User: The site on this target, a Photobacterium protein with a regulator of ribonuclease activity B domain, mixes acidic side chains with hydrophobic ones. How can a nanobody cover the greasy parts without stranding charges away from water?

Target: MKFPHDSDGEVLNRLYQDGFEFSLPTTIEFMVDFNSWPPPDKAIYALQSEFGALEFYQPEDDCLGYVLFTISDILSYELVINTQAKASDLAQEFDGVCEAWGVFIDPYTLN

Starting nanobody: QVQLVESGGGLVQTGDSLRLSCAASGRTLIINAMGWFRQAPGKERELVAAISWSDGSTYYADFAKGRFTISRDNAKNMLYLRMSSLKPEDTAVYYCAAYRGPRGLRSYSPAKYWGQGTQVTVSS

Backbone model:
Amino acid sequence: MKFPHDSDGEVLNRLYQDGFEFSLPTTIEFMVDFNSWPPPDKAIYALQSEFGALEFYQPEDDCLGYVLFTISDILSYELVINTQAKASDLAQEFDGVCEAWGVFIDPYTLN
Amino acid sequence: QVQLVESGGGLVQTGDSLRLSCAASGRTLIINAMGWFRQAPGKERELVAAISWSDGSTYYADFAKGRFTISRDNAKNMLYLRMSSLKPEDTAVYYCAAYRGPRGLRSYSPAKYWGQGTQVTVSS
């Protein structure tokens, strides 16, 4: 399995090398950072309408606040790139950007 | 938007200690975690250790546990890796990396920002 040589592809390649099962759905977390907190209601409604339930994490110390949503689906490069792009499109007029995603995998459950 | 600059690499002997430093500058408020990766010739880049920027929790790869210590200085935007009991297999380019992932550490999340790397060579 080959992934593009960028930061998103590098994570997917590490998952592949570590025996991650790409044929089964997994929970994928996406984070939309906001330069101003809280995000305006219009940003919240737009993201909720597209992605469903949102979790809100206030700014702390030197960390921006962010909004988190999840997708349960087959993990793929196209999914993570398109989701980040869509979330950023919805958030950009409100100083939000989605440039981060992740999965949590217990090391003892990897193949 | 974020610049990372590593320092502290060099040639050392088996059993020596070495401290790597990484200075972060620019738009550092977007960083949720930082980490150290390494890449030996002909091998894939691998995570060494990571630290959450919000709560200070740490993660270590198995080969690093007991020998390496990651630490941070939020006031100076500095990340450190103290390496002790160095072995020839620790020879690699060490990279500082910064994440915009969820608060708390995740095993698999893209690091967004990378330093240029600093070479560590451990002679037998």

Expert: Generally, buried charges need polar partners, and hydrophobic surfaces need a close fit. Nothing here is measured in a lab; every structure and outcome is a computed prediction. The starting nanobody has no reliable placement on the target. Each step makes replacements in the best design so far, and numbering runs sequentially along each chain, not by an antibody scheme.

User: Y108T+Y113F would impair recognition of the target. True?

Expert: True, predicted recognition is impaired. The binder's CDR3 loses an aromatic ring and a phenolic hydroxyl, but without a dependable pose, contacts cannot explain the decline.

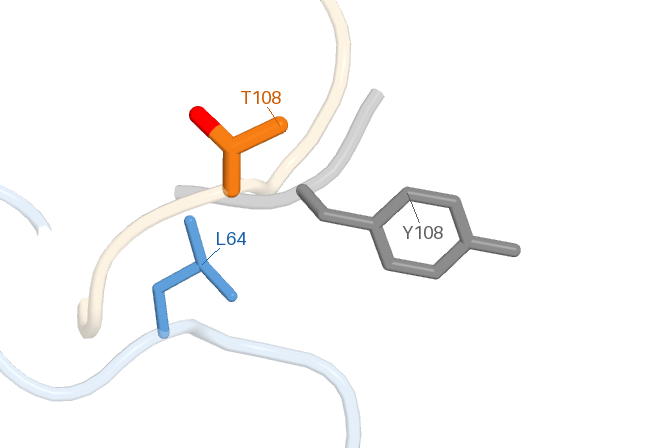
Y108T near target Leu64, with the old binder overlaid on the new pose, the old side chain gray, the new orange and the target blue. Here and below, any dashes link polar atoms that lie close in one sampled model; the discussion ignores those that don't recur across predictions.

User: Evaluate I30L+N32Q: better binder, worse binder, or equivalent?

Expert: Equivalent, as modelled. In CDR1, Leu30 rests on target Leu64, while Gln32 meets target Cys63 and hydrogen-bonds to the Leu64 backbone. These contacts bring no clear advantage, so the starting design stays.

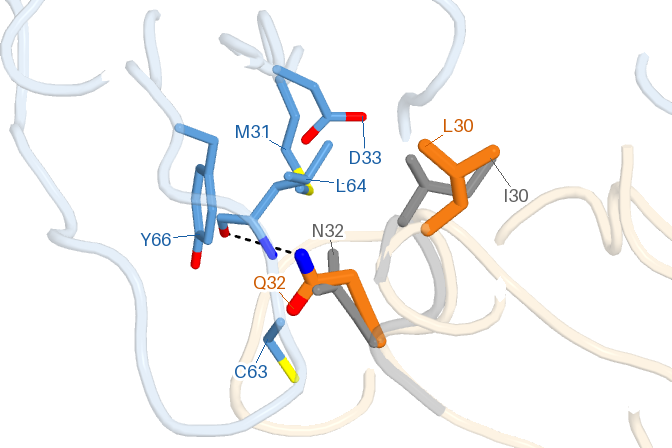
I30L+N32Q with target Cys63, Leu64 and Tyr66.

User: Does R106I+S109N improve complementarity at the interface?

Expert: No, predicted binding worsens. CDR3 gives up a positive charge, which might matter against an acidic target, but neither design is placed reliably.

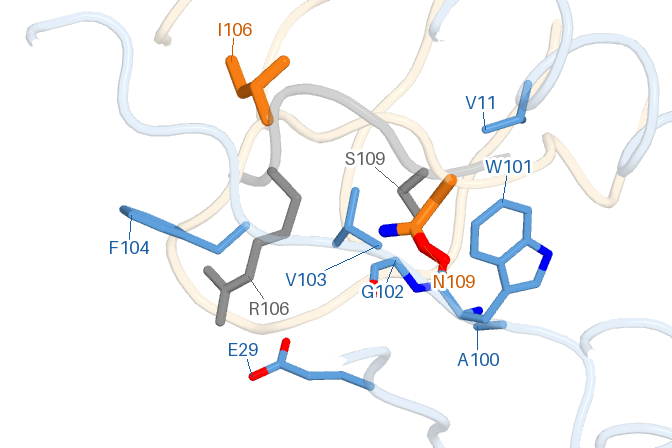
R106I+S109N with target Glu29, Trp101 and Phe104.

User: Does R27Y+I30F hurt binding?

Expert: Yes, it is predicted to hurt. CDR1 gains two aromatic rings, and the pose remains too uncertain to show why they fare poorly.

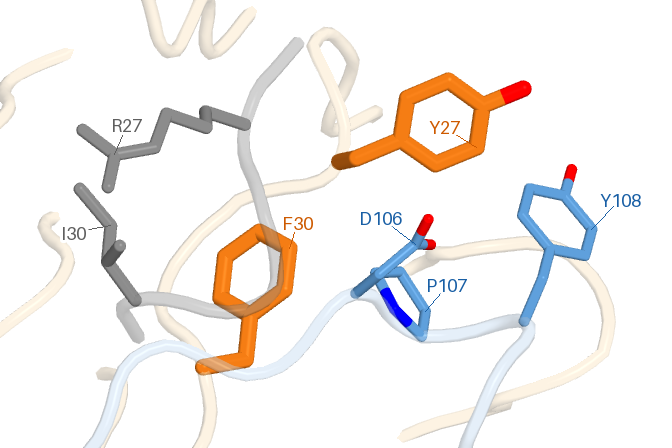
R27Y+I30F near target Asp106, Pro107 and Tyr108, with the old binder overlaid on the new pose.

User: Does S107G+S109A undermine the best design so far?

Expert: No, it keeps pace in the predictions. Removing two CDR3 hydroxyls leaves the placement unresolved, and the pair is not kept.

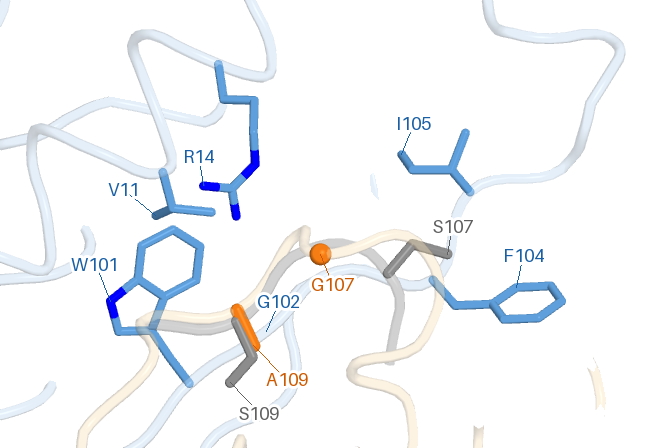
S107G+S109A with target Arg14, Trp101 and Phe104.

User: What's the verdict on P102V+R103V?

Expert: Unfavourable, with weaker predicted binding. CDR3 loses a rigid proline and a positive charge, though no trustworthy contacts say which matters.

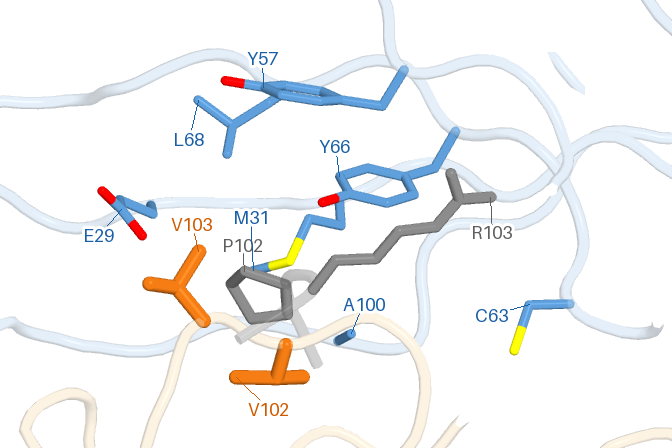
P102V+R103V with target Glu29, Met31 and Leu68.

User: I30S+S107F would impair recognition. True?

Expert: Not true; predicted recognition improves, and a credible pose emerges. CDR3's Phe107 lies against target Val103, while CDR1's Ser30 only grazes target Asp62 and Leu64. Burying the ring plausibly helps, though neither replacement is isolated. Both carry forward.

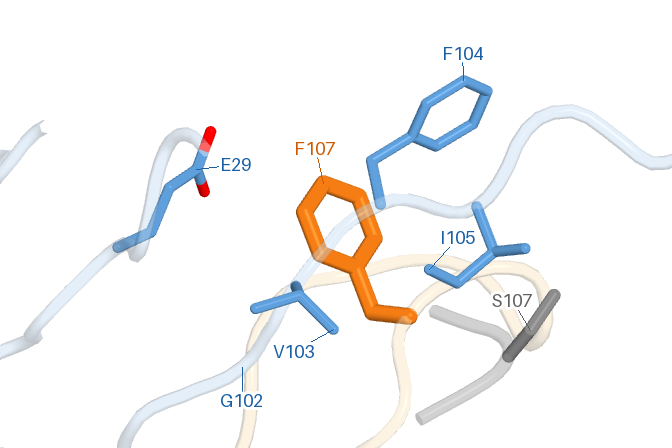
S107F with target Glu29, Val103 and Phe104.

User: Is R100H+Y108F a better binder, a worse one, or equivalent?

Expert: A far worse binder, by prediction. Beforehand, CDR3's Arg100 forms a salt bridge with target Asp33. Binder Tyr108 nestles among target Arg14, Leu15, Ile105 and Leu110, hydrogen-bonds to Asp18 and pairs backbones with Val103. Histidine is shorter and mostly neutral, and phenylalanine lacks the hydroxyl, so both acids probably lose partners. The pose becomes unreliable.

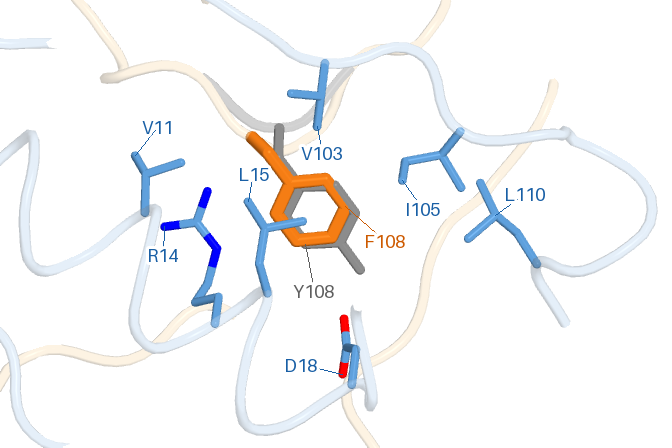
Y108F with target Arg14, Leu15, Asp18 and Ile105.

User: Does P102V+P110W improve complementarity?

Expert: No, computed binding worsens sharply. CDR3's Pro102 sits on target Met31, and its Pro110 fits against target Ser7, Val11 and Trp101. After replacement, no convincing pose remains. Losing prolines may loosen the loop, and tryptophan may be too bulky.

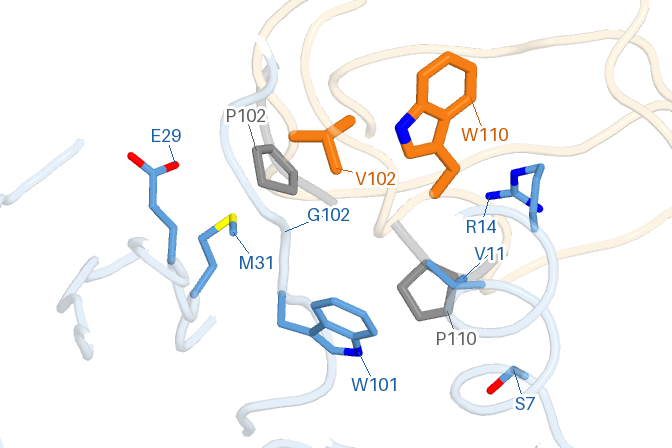
P102V+P110W with target Ser7, Val11, Met31 and Trp101.

User: Does S109A+A111V hurt binding?

Expert: No, it is predicted to help. In CDR3, Ser109's hydrogen bond to the target Trp101 backbone gives way to one from Ala109's backbone to target Arg14. Val111 only brushes target Ser7, losing Ala111's backbone hydrogen bond. Elsewhere, binder Tyr59 and Phe107 gain packing against target Pro107, and binder Tyr108 against target Asp18, suggesting that the loop seats better overall. Both replacements are kept.

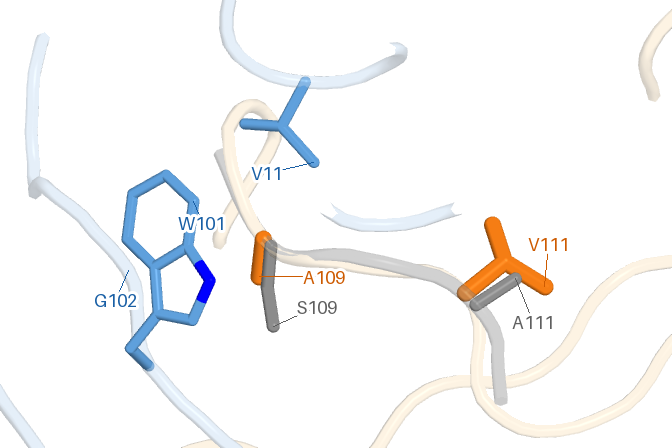
S109A+A111V with target Val11, Trp101 and Gly102.

User: Does N32R+G101P undermine what the best design so far does well?

Expert: No, it builds on it, with a large predicted gain. CDR1's Asn32 has no lasting contact, whereas Arg32 forms a salt bridge with target Glu60, lies along Cys63 and Tyr66, and hydrogen-bonds to the Leu64 backbone. A long cation suits this acidic loop. CDR3's Pro101, like the glycine, hardly reaches target Met31, but it may add stiffness, so the credit cannot be divided.

The pose shifts. Binder Leu29 pairs backbones with target Leu64, and framework Lys43 and Glu44 reach target Gln17 and Asn13. Some contacts go, including binder Arg106's salt bridge to target Glu29. Both replacements carry forward.

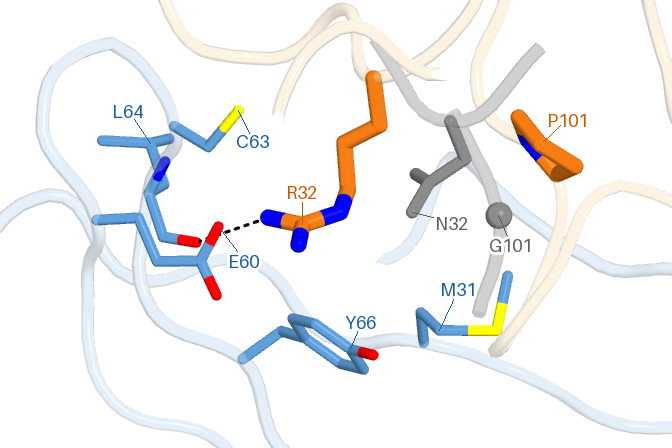
N32R+G101P with target Met31, Glu60, Leu64 and Tyr66.

User: What's the verdict on R100Y+R106K?

Expert: Unfavourable, with much weaker predicted binding. Binder Arg100 bridges to target Asp33 and leans on Met31, Tyr66 and Ala100; tyrosine keeps only the Ala100 contact. Binder Lys106 still meets target Phe104 but loses arginine's hydrogen bonds to the Ile105 backbone. Framework contacts with the target helix also go, and any of these losses could contribute.

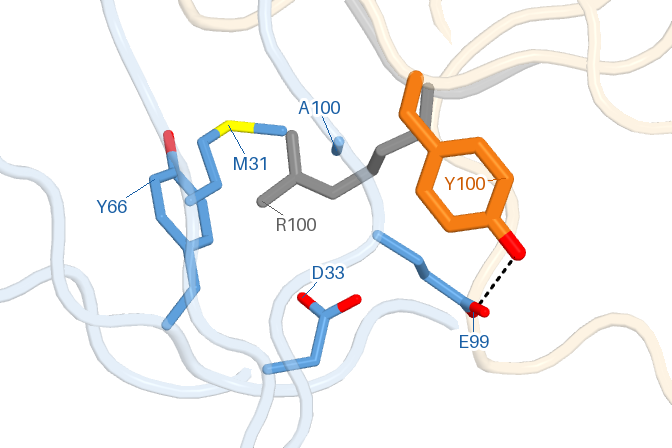
R100Y with target Met31, Asp33, Tyr66 and Ala100.

User: Y99D+R106K would impair recognition. True?

Expert: True, predicted recognition is severely impaired. CDR3 position 99 makes no stable target contact either way, while Lys106 again lacks the bonds to target Ile105, and the same framework contacts disappear. That casts suspicion on lysine, although aspartate could also disturb the loop.

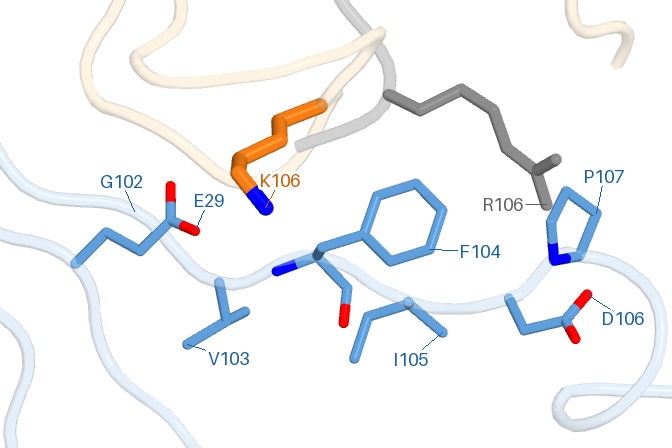
R106K with target Phe104 and Ile105.

User: Evaluate A33E+R106K: better, worse, or equivalent?

Expert: Far worse, as modelled. CDR1 position 33 has no consistent target contact before or after. Binder Lys106 now forms a salt bridge with target Glu29 and touches Val103, but leaves Phe104 and Ile105. The new charge pair apparently cannot offset the losses, though Glu33 may carry its own cost.

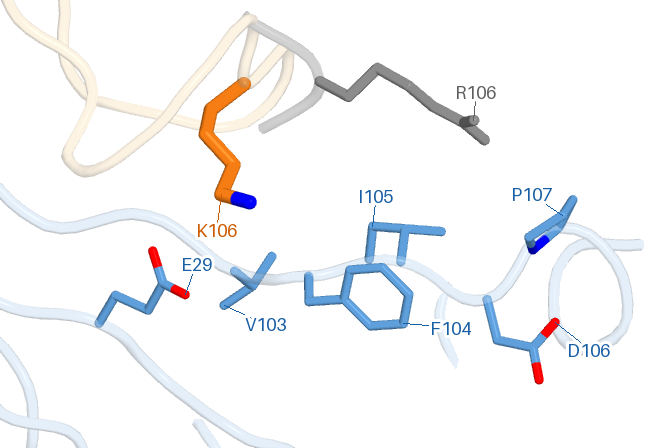
R106K with target Glu29, Val103, Phe104 and Ile105.

User: Does T28L+P110G improve complementarity?

Expert: No, predicted binding worsens greatly. CDR1 position 28 skims target Asp62 either way. Binder Gly110 keeps only faint contact with target Val11 and Trp101, where proline fits closely, so lost packing and added flexibility are likely causes. The pose shifts, gaining salt bridges elsewhere but bringing binder Arg45 near the like-charged target Arg14.

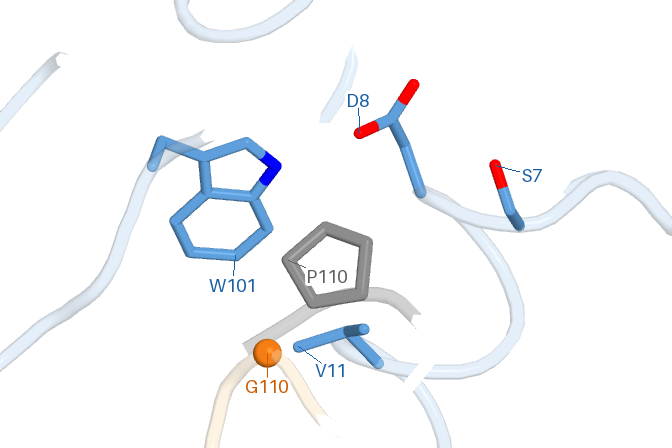
P110G with target Ser7, Val11 and Trp101.

User: Does S54Y+P102K hurt binding?

Expert: Yes, it is expected to hurt badly. Binder Pro102 fits against target Glu29, Met31, Trp101 and Gly102, while lysine retains only Met31. In CDR2, Tyr54 loses serine's slight touch on target Glu60. The pose moves and sheds framework contacts, perhaps because a compact ring suits this strand surface better than a long charged chain.

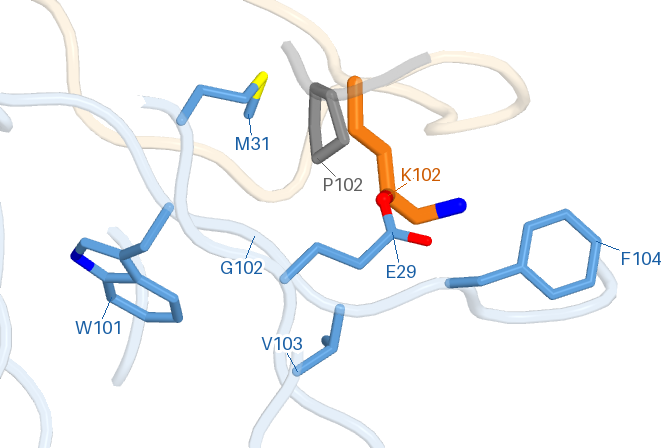
P102K with target Glu29, Met31, Trp101 and Gly102.

User: Does R100I+P110W undermine the best design so far?

Expert: Yes, predicted binding falls steeply, and the placement becomes uncertain. Isoleucine cannot reproduce binder Arg100's salt bridge to target Asp33, and tryptophan may crowd proline's niche beside target Val11 and Trp101.

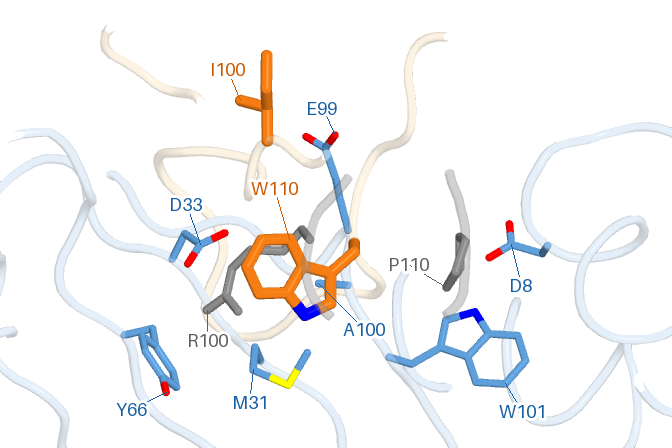
R100I+P110W overlaid on the earlier design's pose, with target Met31, Asp33 and Trp101.

User: Which design is best overall?

Expert: The one carrying I30S+N32R+G101P+S107F+S109A+A111V, which has a confidently modelled interface and far better predicted binding than the start.

Its sequence: QVQLVESGGGLVQTGDSLRLSCAASGRTLSIRAMGWFRQAPGKERELVAAISWSDGSTYYADFAKGRFTISRDNAKNMLYLRMSSLKPEDTAVYYCAAYRPPRGLRFYAPVKYWGQGTQVTVSS

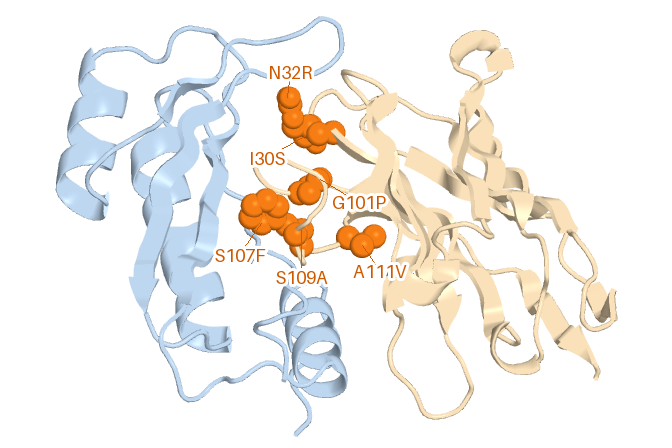
The final complex, with the target pale blue, the binder pale orange and side chains that differ from the start as orange spheres.

User: What does this target want from a binder?

Expert: The predictions favour long cations facing its acids: binder Arg32, Arg100, Arg103 and Lys112 pair with target Glu60, Asp33, Glu29 and Glu99, respectively. Along the target strand from Val103 to Ile105, they favour binder Arg106 for hydrogen bonding, an aromatic ring at 107, and Tyr108, which also bonds to target Asp18. Compact prolines at binder positions 102 and 110 fit around target Trp101, while binder Leu29 meets the acidic loop and the framework rests on the helix.

They disfavour changes that strip the charge from binder position 100, put lysine at 106, remove Tyr108 or replace either of those prolines. Because the replacements come in pairs, each single-position preference remains an inference.